# Shaping a minibinder against a DUF5666 protein

The starting design is a 78-residue minibinder that lays one strand alongside a strand of its target and rests two helices on the nearby surface. The target is a DUF5666 domain-containing protein, or possibly one domain of it, from Candidatus Brennerbacteria bacterium CG11_big_fil_rev_8_21_14_0_20_43_10. All structures and binding outcomes here are computed predictions, not laboratory measurements.

Target sequence: MITSLITTASGEVTEISDRTLTLSKEGDTLTILIKEDTPIYQEIPSEEIEGVPTPVGKKEIEFGEIKIGDKVNISCQLKVDGSLEGVDVMVLP

Starting design: GKRVIAAKVGKDVSMEAVVYFNKDGTVNAIIEIYKYGKLIPITANNVPKDEFRRALRNLAAKSKSYIRRALELALTLL

Co-folded model of the target and the binder:
Amino acid sequence: MITSLITTASGEVTEISDRTLTLSKEGDTLTILIKEDTPIYQEIPSEEIEGVPTPVGKKEIEFGEIKIGDKVNISCQLKVDGSLEGVDVMVLP
Amino acid sequence: GKRVIAAKVGKDVSMEAVVYFNKDGTVNAIIEIYKYGKLIPITANNVPKDEFRRALRNLAAKSKSYIRRALELALTLL
């Protein structure tokens, strides 16, 4: 039996502190812990070849490459204490 | 059992929540918050009901505005 409690957080990075990202979207904020073993990717748009969709590319980056102003999607585990831990970070173009 | 709620929680902000109660005391649930056409999902699979309630209550306490209101409405299903 699989147990999971998941949410997706998206928005613009407005604060970075001690591996914690604060995201803002439309006036609301979420703060997410990014552990050292959490994969972080930069999305790389690929050109679509006519008639055959090309998968979107990505490259793995380090936490320190995330900048204030970046737009991100983060899959998060929601913990019982209400905190959010990132499972997978995608930095959008 | 199944419980559902849908509501407006602010200007251009709505929520929907569905909770399925399993016989073993866990829940499967989906909470969706729409703001300006954007979705904020929370998904639970086989989560003990008391843990789900506590996680939502604690997240709501850290949340402002429409997220807090949406979570409080979802808590009424538990």

In the binder's fourth strand, Thr43 and Asn45 pair backbone to backbone with target Ile6 and Ser4. The first helix covers a hydrophobic patch formed by target Leu5, Leu78 and Val80. Binder Lys35 and the second helix meet a charged region around target Glu26 and Asp28.

Each mutant is made from the working design, meaning the best binder so far, and compared with it.

## 1. What do p.Tyr36Asp, p.Asn45Thr and p.Leu59Gln do together?

Predicted binding is greatly reduced, and the starting design stays. Beforehand, the binder's loop residue Tyr36 lies against target Glu26, Asn45 in the fourth strand hydrogen-bonds to target Ser4, and Leu59 in the first helix touches target Leu78. The mutant cannot be placed reliably on the target, so there are no new contacts to explain the loss or single out a mutation.

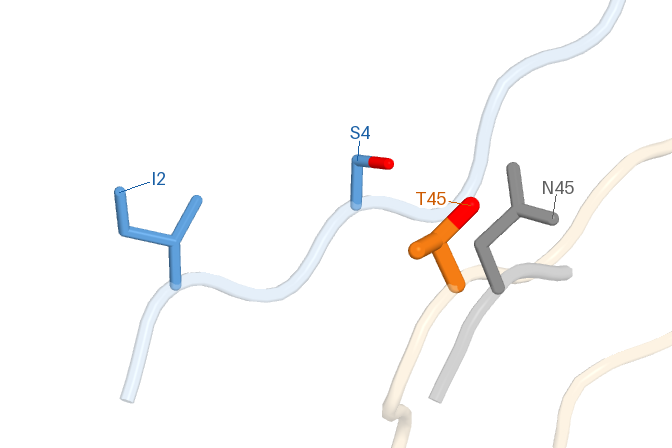
The p.Asn45Thr site, with the old side chain in gray, the new one in orange, and target Ile2 and Ser4 in blue. Dashes in these pictures mark polar contacts in a single prediction; the text follows the consensus of the predictions, so the two can differ.

## 2. What happens with p.Pro41Glu in the fourth strand?

Predicted binding is improved, and this mutant becomes the working design. Binder Pro41 makes a backbone hydrogen bond to target Thr7 and rests on Thr8, whereas Glu41 pairs backbone to backbone with target Thr8. Proline has no amide hydrogen to donate, so removing it probably lets the strand pairing extend.

In keeping with that, binder Leu39 now pairs with target Ser10, and binder Ile40 reaches target Leu30. A close approach of like charges, binder Lys38 and target Lys25, also disappears, though so do hydrogen bonds to target Glu26 and Asp28.

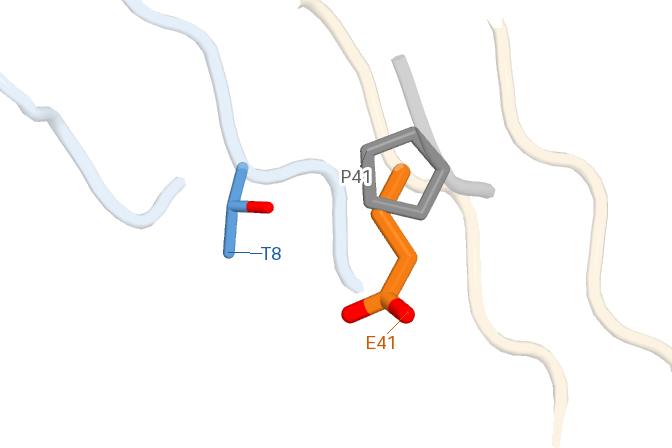
The p.Pro41Glu mutation beside target Thr8.

## 3. How does the binder fare with p.Val47Asp, p.Ala55Ile and p.Leu59Ile?

Predicted binding is far weaker, and the mutations are dropped. In the working design, Val47 in the fourth strand grazes target Thr3, Ser4 and Leu5. In the first helix, Ala55 meets target Leu78 and Val80, and Leu59 meets target Leu78. A charge near this hydrophobic patch, or beta-branched side chains in the helix, could be disruptive, but the mutant has no dependable bound arrangement to confirm either idea.

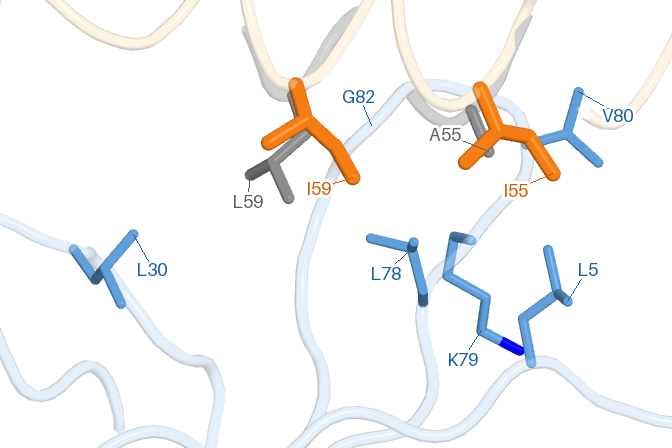
The p.Ala55Ile and p.Leu59Ile mutations, with target residues including Leu5, Leu78 and Val80.

## 4. What does the loop mutation p.Ser63Arg do?

Predicted binding is essentially unchanged, so the working design keeps serine. Binder Ser63 has no lasting contact with the target, while Arg63 forms a salt bridge with target Asp28. Elsewhere, binder Leu39 loses its pairing with target Ser10 and binder Ile40 leaves target Leu30, which may offset the gain.

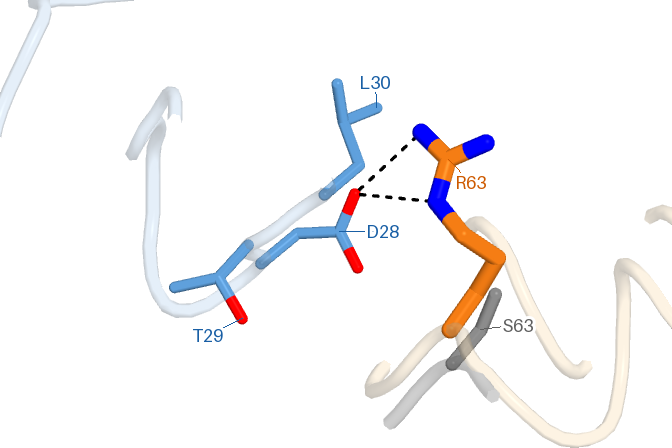
The p.Ser63Arg mutation with target Asp28, Thr29 and Leu30.

## 5. What follows from p.Ala44Leu, p.Ser65Val and p.Tyr66His?

Predicted binding is sharply reduced, and none is kept. In the binder's fourth strand, Leu44 presses against target Leu5, which alanine only brushes. Loop residue Val65 stays marginal, like the serine it replaces. In the second helix, His66 retains tyrosine's contacts with target Asp28 and adds hydrogen bonds to that residue and the target Glu26 backbone.

However, the binder loses the contacts of Leu39 with target Ser10, Ile42 with target Thr7, and Phe52 with target Leu5. The larger Leu44 may crowd the interface, though its effect is not isolated.

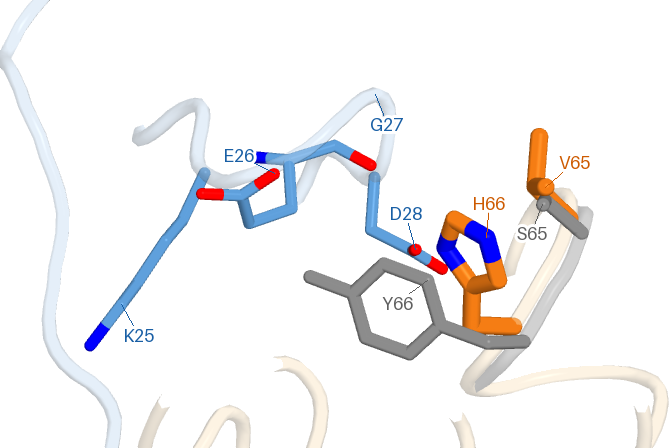
The p.Tyr66His and p.Ser65Val mutations near target Lys25, Glu26, Gly27 and Asp28.

## 6. What is the effect of p.Asn46Gln, p.Glu51Val and p.Lys62Gly?

The mutant has weaker predicted binding and is set aside. In the binder's fourth strand, Gln46 keeps the backbone bond to target Thr3 but loses asparagine's contact with target Met1 and hydrogen bond to Ile2. In the first helix, Val51 touches target Val80 as glutamate does, while Gly62 gives up lysine's hydrogen bond to target Asp81 and contact with Gly82. Either loss could matter, and glycine may also loosen the helix.

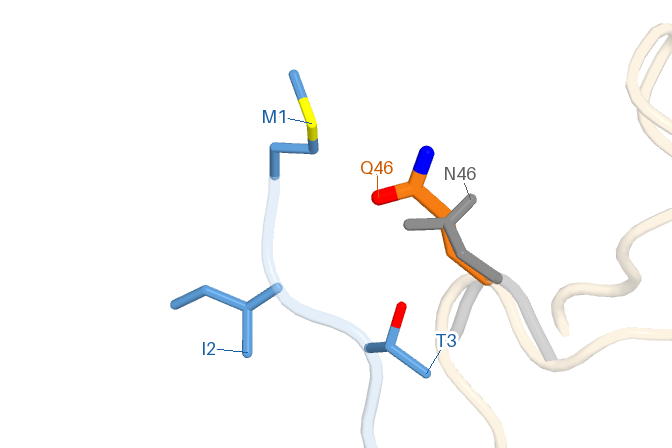
The p.Asn46Gln mutation beside target Met1, Ile2 and Thr3.

## 7. How do p.Ile40Tyr, p.Asn45Tyr and p.Lys64Thr play out?

Predicted binding is reduced, so the working design stands. In the binder's fourth strand, Tyr40 adds target Ala9 to the existing Leu30 contact. Binder Tyr45 keeps its backbone pairing with target Ser4 but trades a further hydrogen bond there for contact with target Ile2. Loop residue Thr64 hydrogen-bonds to target Asp28, which lysine hardly reaches. Binder Leu39 loses its pairing with target Ser10, so the bulky rings may be unsettling the strand.

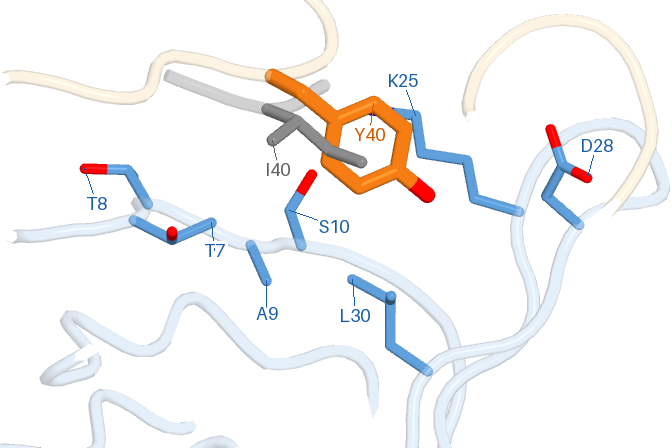
The p.Ile40Tyr mutation among target residues including Ala9, Ser10 and Leu30.

## 8. What comes of p.Glu41Ser, p.Ala55Trp and p.Ser65Asn?

Predicted binding is much weaker, and the mutant is discarded. Binder Ser41 preserves the strand pairing with target Thr8, and loop residue Asn65 gains a hydrogen bond to the target Gly27 backbone. In the first helix, Trp55 touches target Leu5 and Val80, where alanine touches Leu78 and Val80.

Binder Glu51 and Arg54 both leave target Val80, and binder Lys62 loses its bond to target Asp81. This suggests, without proving, that tryptophan props the helix away from the surface.

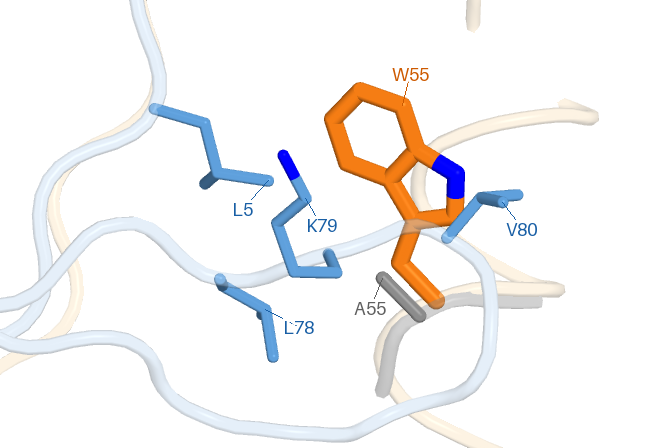
The p.Ala55Trp mutation with target Leu5, Leu78, Lys79 and Val80.

## 9. What happens with p.Glu51Asp in the first helix?

Predicted binding is about unchanged, and the binder keeps Glu51. Both acidic side chains lie against target Val80, so the extra length of glutamate appears unnecessary for this contact.

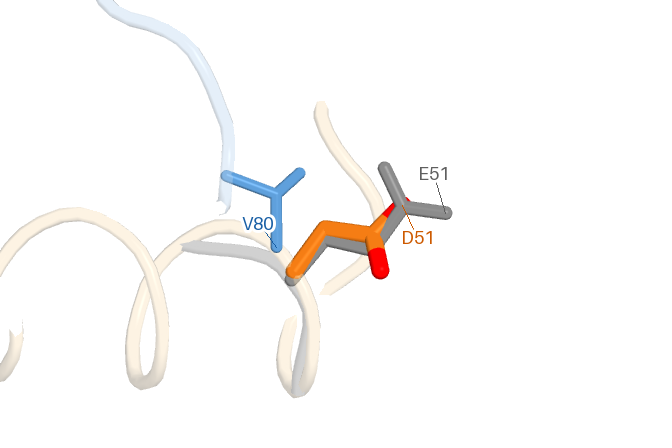
The p.Glu51Asp mutation next to target Val80.

## 10. What do p.Tyr36Asp, p.Phe52Tyr and p.Lys64Ile do together?

They leave predicted binding roughly unchanged and are not carried forward. In the binder's loops, Asp36 gives up only faint contact with target Lys25 and Glu26, while Ile64 turns a glancing approach to target Asp28 into a backbone hydrogen bond. In the first helix, Tyr52 covers target Leu5 as phenylalanine does, suggesting that either ring serves.

Since p.Tyr36Asp is tolerated here, suspicion in the first mutant shifts toward its companions, although the backgrounds differ.

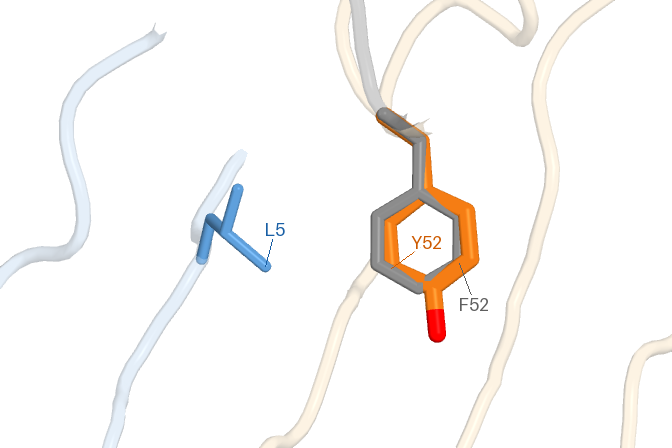
The p.Phe52Tyr mutation beside target Leu5.

## 11. How does the binder fare with p.Arg54Leu in the first helix?

Predicted binding is effectively unchanged, and Arg54 stays in the binder. Both side chains rest on target Val80. The hydrocarbon stem of arginine probably already supplies the nonpolar surface that leucine offers.

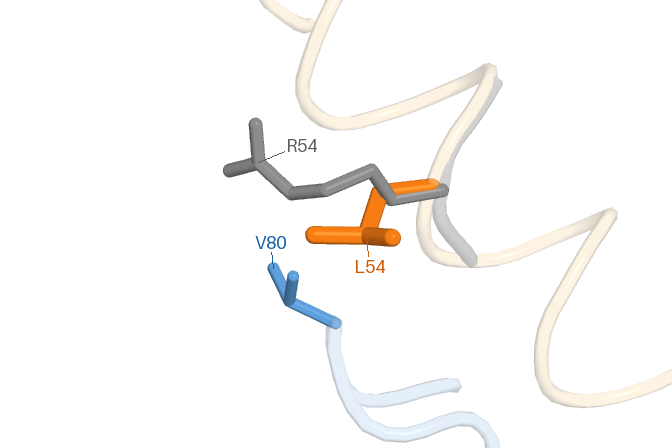
The p.Arg54Leu mutation near target Val80.

## 12. What follows from p.Leu39Phe, p.Thr43Ile and p.Ile67Leu?

Predicted binding is stronger, and all three mutations enter the working design. In the binder's fourth strand, Phe39 retains the pairing with target Ser10 and contact with Lys25, and also reaches target Asp28. Binder Ile43 keeps the pairing with target Ile6. In the second helix, Leu67 preserves isoleucine's contacts with target Asp28 and Leu30.

Binder Lys35 moves its salt bridge from target Glu26 to Asp28 and gains hydrogen bonds to the backbones of target Lys25 and Glu26, while binder Tyr66 lets go of target Asp28. A better fit around this charged region is plausible, but no single mutation can take the credit.

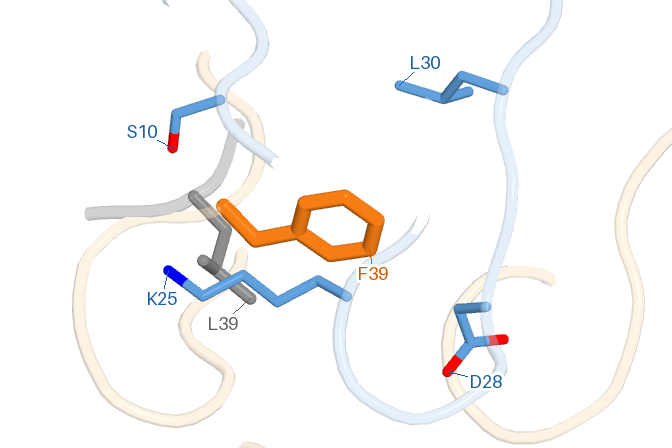
The p.Leu39Phe mutation with target Ser10, Lys25, Asp28 and Leu30.

## 13. What is the effect of p.Glu41Thr, p.Ile42Met and p.Ile43Leu in the fourth strand?

Predicted binding is practically unchanged, and the mutations are not kept. Binder positions 41 and 43 still pair with target Thr8 and Ile6, and Met42 takes over isoleucine's contact with target Thr7. Pairing uses backbone atoms, which likely explains the tolerance. It also supports the idea that the earlier gain at binder position 41 comes from removing proline rather than adding charge.

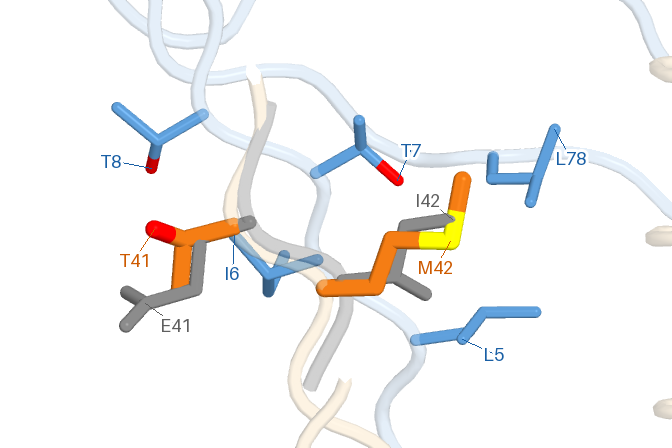
The p.Ile42Met and p.Glu41Thr mutations, with target residues including Ile6, Thr7 and Thr8.

## 14. How do p.Asp24Ile, p.Leu59Asn and p.Leu67Asn play out?

Predicted binding is reduced, and the working design stays as it is. Binder loop position 24 loses a faint contact with target Met1. In the first helix, Asn59 still meets target Leu78 and adds a hydrogen bond to the target Gly82 backbone. In the second, Asn67 still touches target Asp28 but loses both the backbone bond to it and the contact with target Leu30. Polar amides are probably poor substitutes for leucine beside these hydrophobic residues, though their effects cannot be separated.

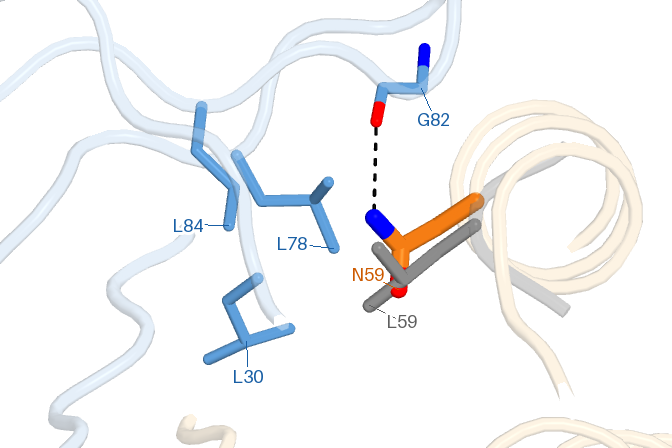
The p.Leu59Asn mutation among target Leu30, Leu78, Gly82 and Leu84.

## 15. What does p.Ser63Arg do in the current working design?

Predicted binding is again about unchanged, and serine stays. Where binder Ser63 makes no stable contact from its loop, Arg63 now hydrogen-bonds to the target Thr29 backbone and leans on target Leu30. Arginine finds different partners in the two backgrounds without a clear benefit in either, so added contacts alone need not strengthen predicted binding.

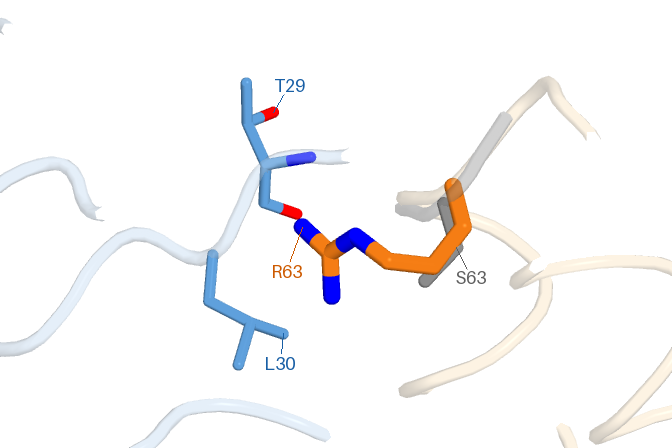
The p.Ser63Arg mutation beside target Thr29 and Leu30.

## 16. What comes of p.Val47Ala in the fourth strand?

Predicted binding is weaker, so the binder keeps Val47. Valine only skims target Thr3, Ser4 and Leu5, while alanine settles against Leu5. Neighboring binder Asn46, however, loses its hydrogen bond to the target Ile2 backbone. Valine favors strands more than alanine does and may hold this end in shape despite touching the target so lightly.

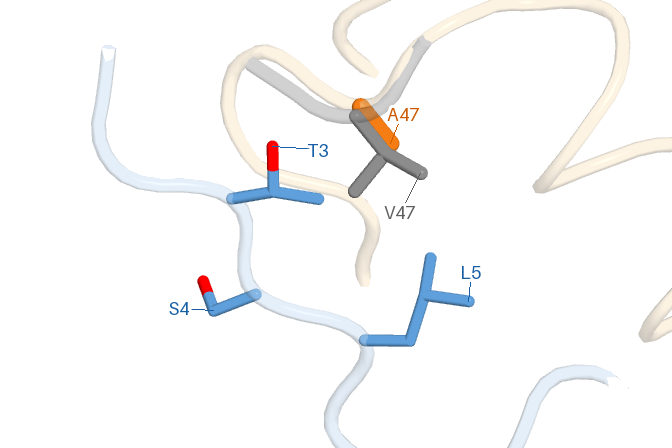
The p.Val47Ala mutation with target Thr3, Ser4 and Leu5.

## 17. What happens with p.Arg57Glu in the first helix?

The charge reversal leaves predicted binding essentially unchanged and is not adopted. Neither side chain makes a persistent contact with the target, which probably explains the indifference.

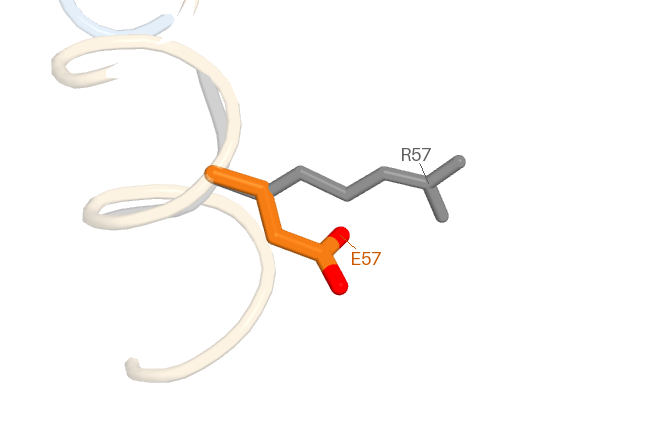
The p.Arg57Glu mutation, with no target residue close enough to be drawn.

## Which design is best overall?

The twelfth mutant is best, carrying p.Pro41Glu along with p.Leu39Phe, p.Thr43Ile and p.Ile67Leu. Its predicted binding is far stronger than that of the starting design, and its interface is modelled with confidence.

Final design: GKRVIAAKVGKDVSMEAVVYFNKDGTVNAIIEIYKYGKFIEIIANNVPKDEFRRALRNLAAKSKSYLRRALELALTLL

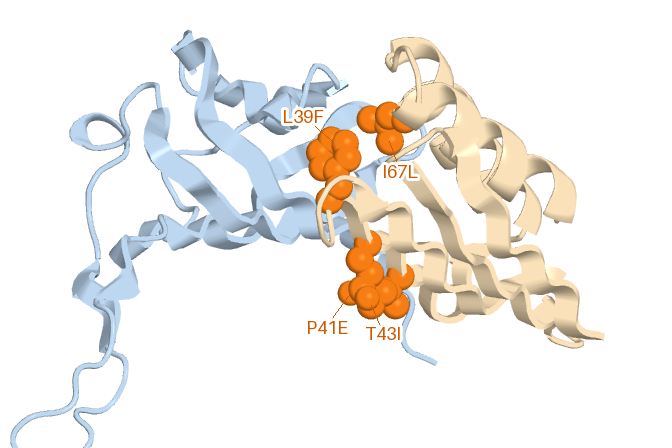
The whole final complex, with the target in pale blue, the binder in pale orange, and side chains that differ from the start as orange spheres.

## What does this target want from a binder?

The predictions favor an uninterrupted strand in which binder positions 39, 41, 43 and 45 pair with target Ser10, Thr8, Ile6 and Ser4. Binder positions 41 to 43 accept some side-chain variety, provided 41 is not proline. At one end, the favored binder has Asn45 and Asn46 for hydrogen bonding, with valine rather than alanine at 47.

Over target Leu5, Leu78 and Val80, the predictions favor a helix with an aromatic ring at 52, a small alanine at 55 and leucine at 59. Binder Asn58 and Lys62 add hydrogen bonds to the target backbone, while positions 51, 54 and 57 tolerate the single substitutions tried. From target Lys25 to Leu30, the best arrangement combines a positive binder Lys35 with hydrophobic Phe39, Ile40 and Leu67.

The predictions argue against extra bulk at binder positions 40, 44, 45 and 55, polar residues at 59 and 67, aspartate at 47 and glycine at 62, although each of these warnings comes from combined mutations. Overall, they favor preserving the strand pairing and the close fit of the helix over adding scattered hydrogen bonds.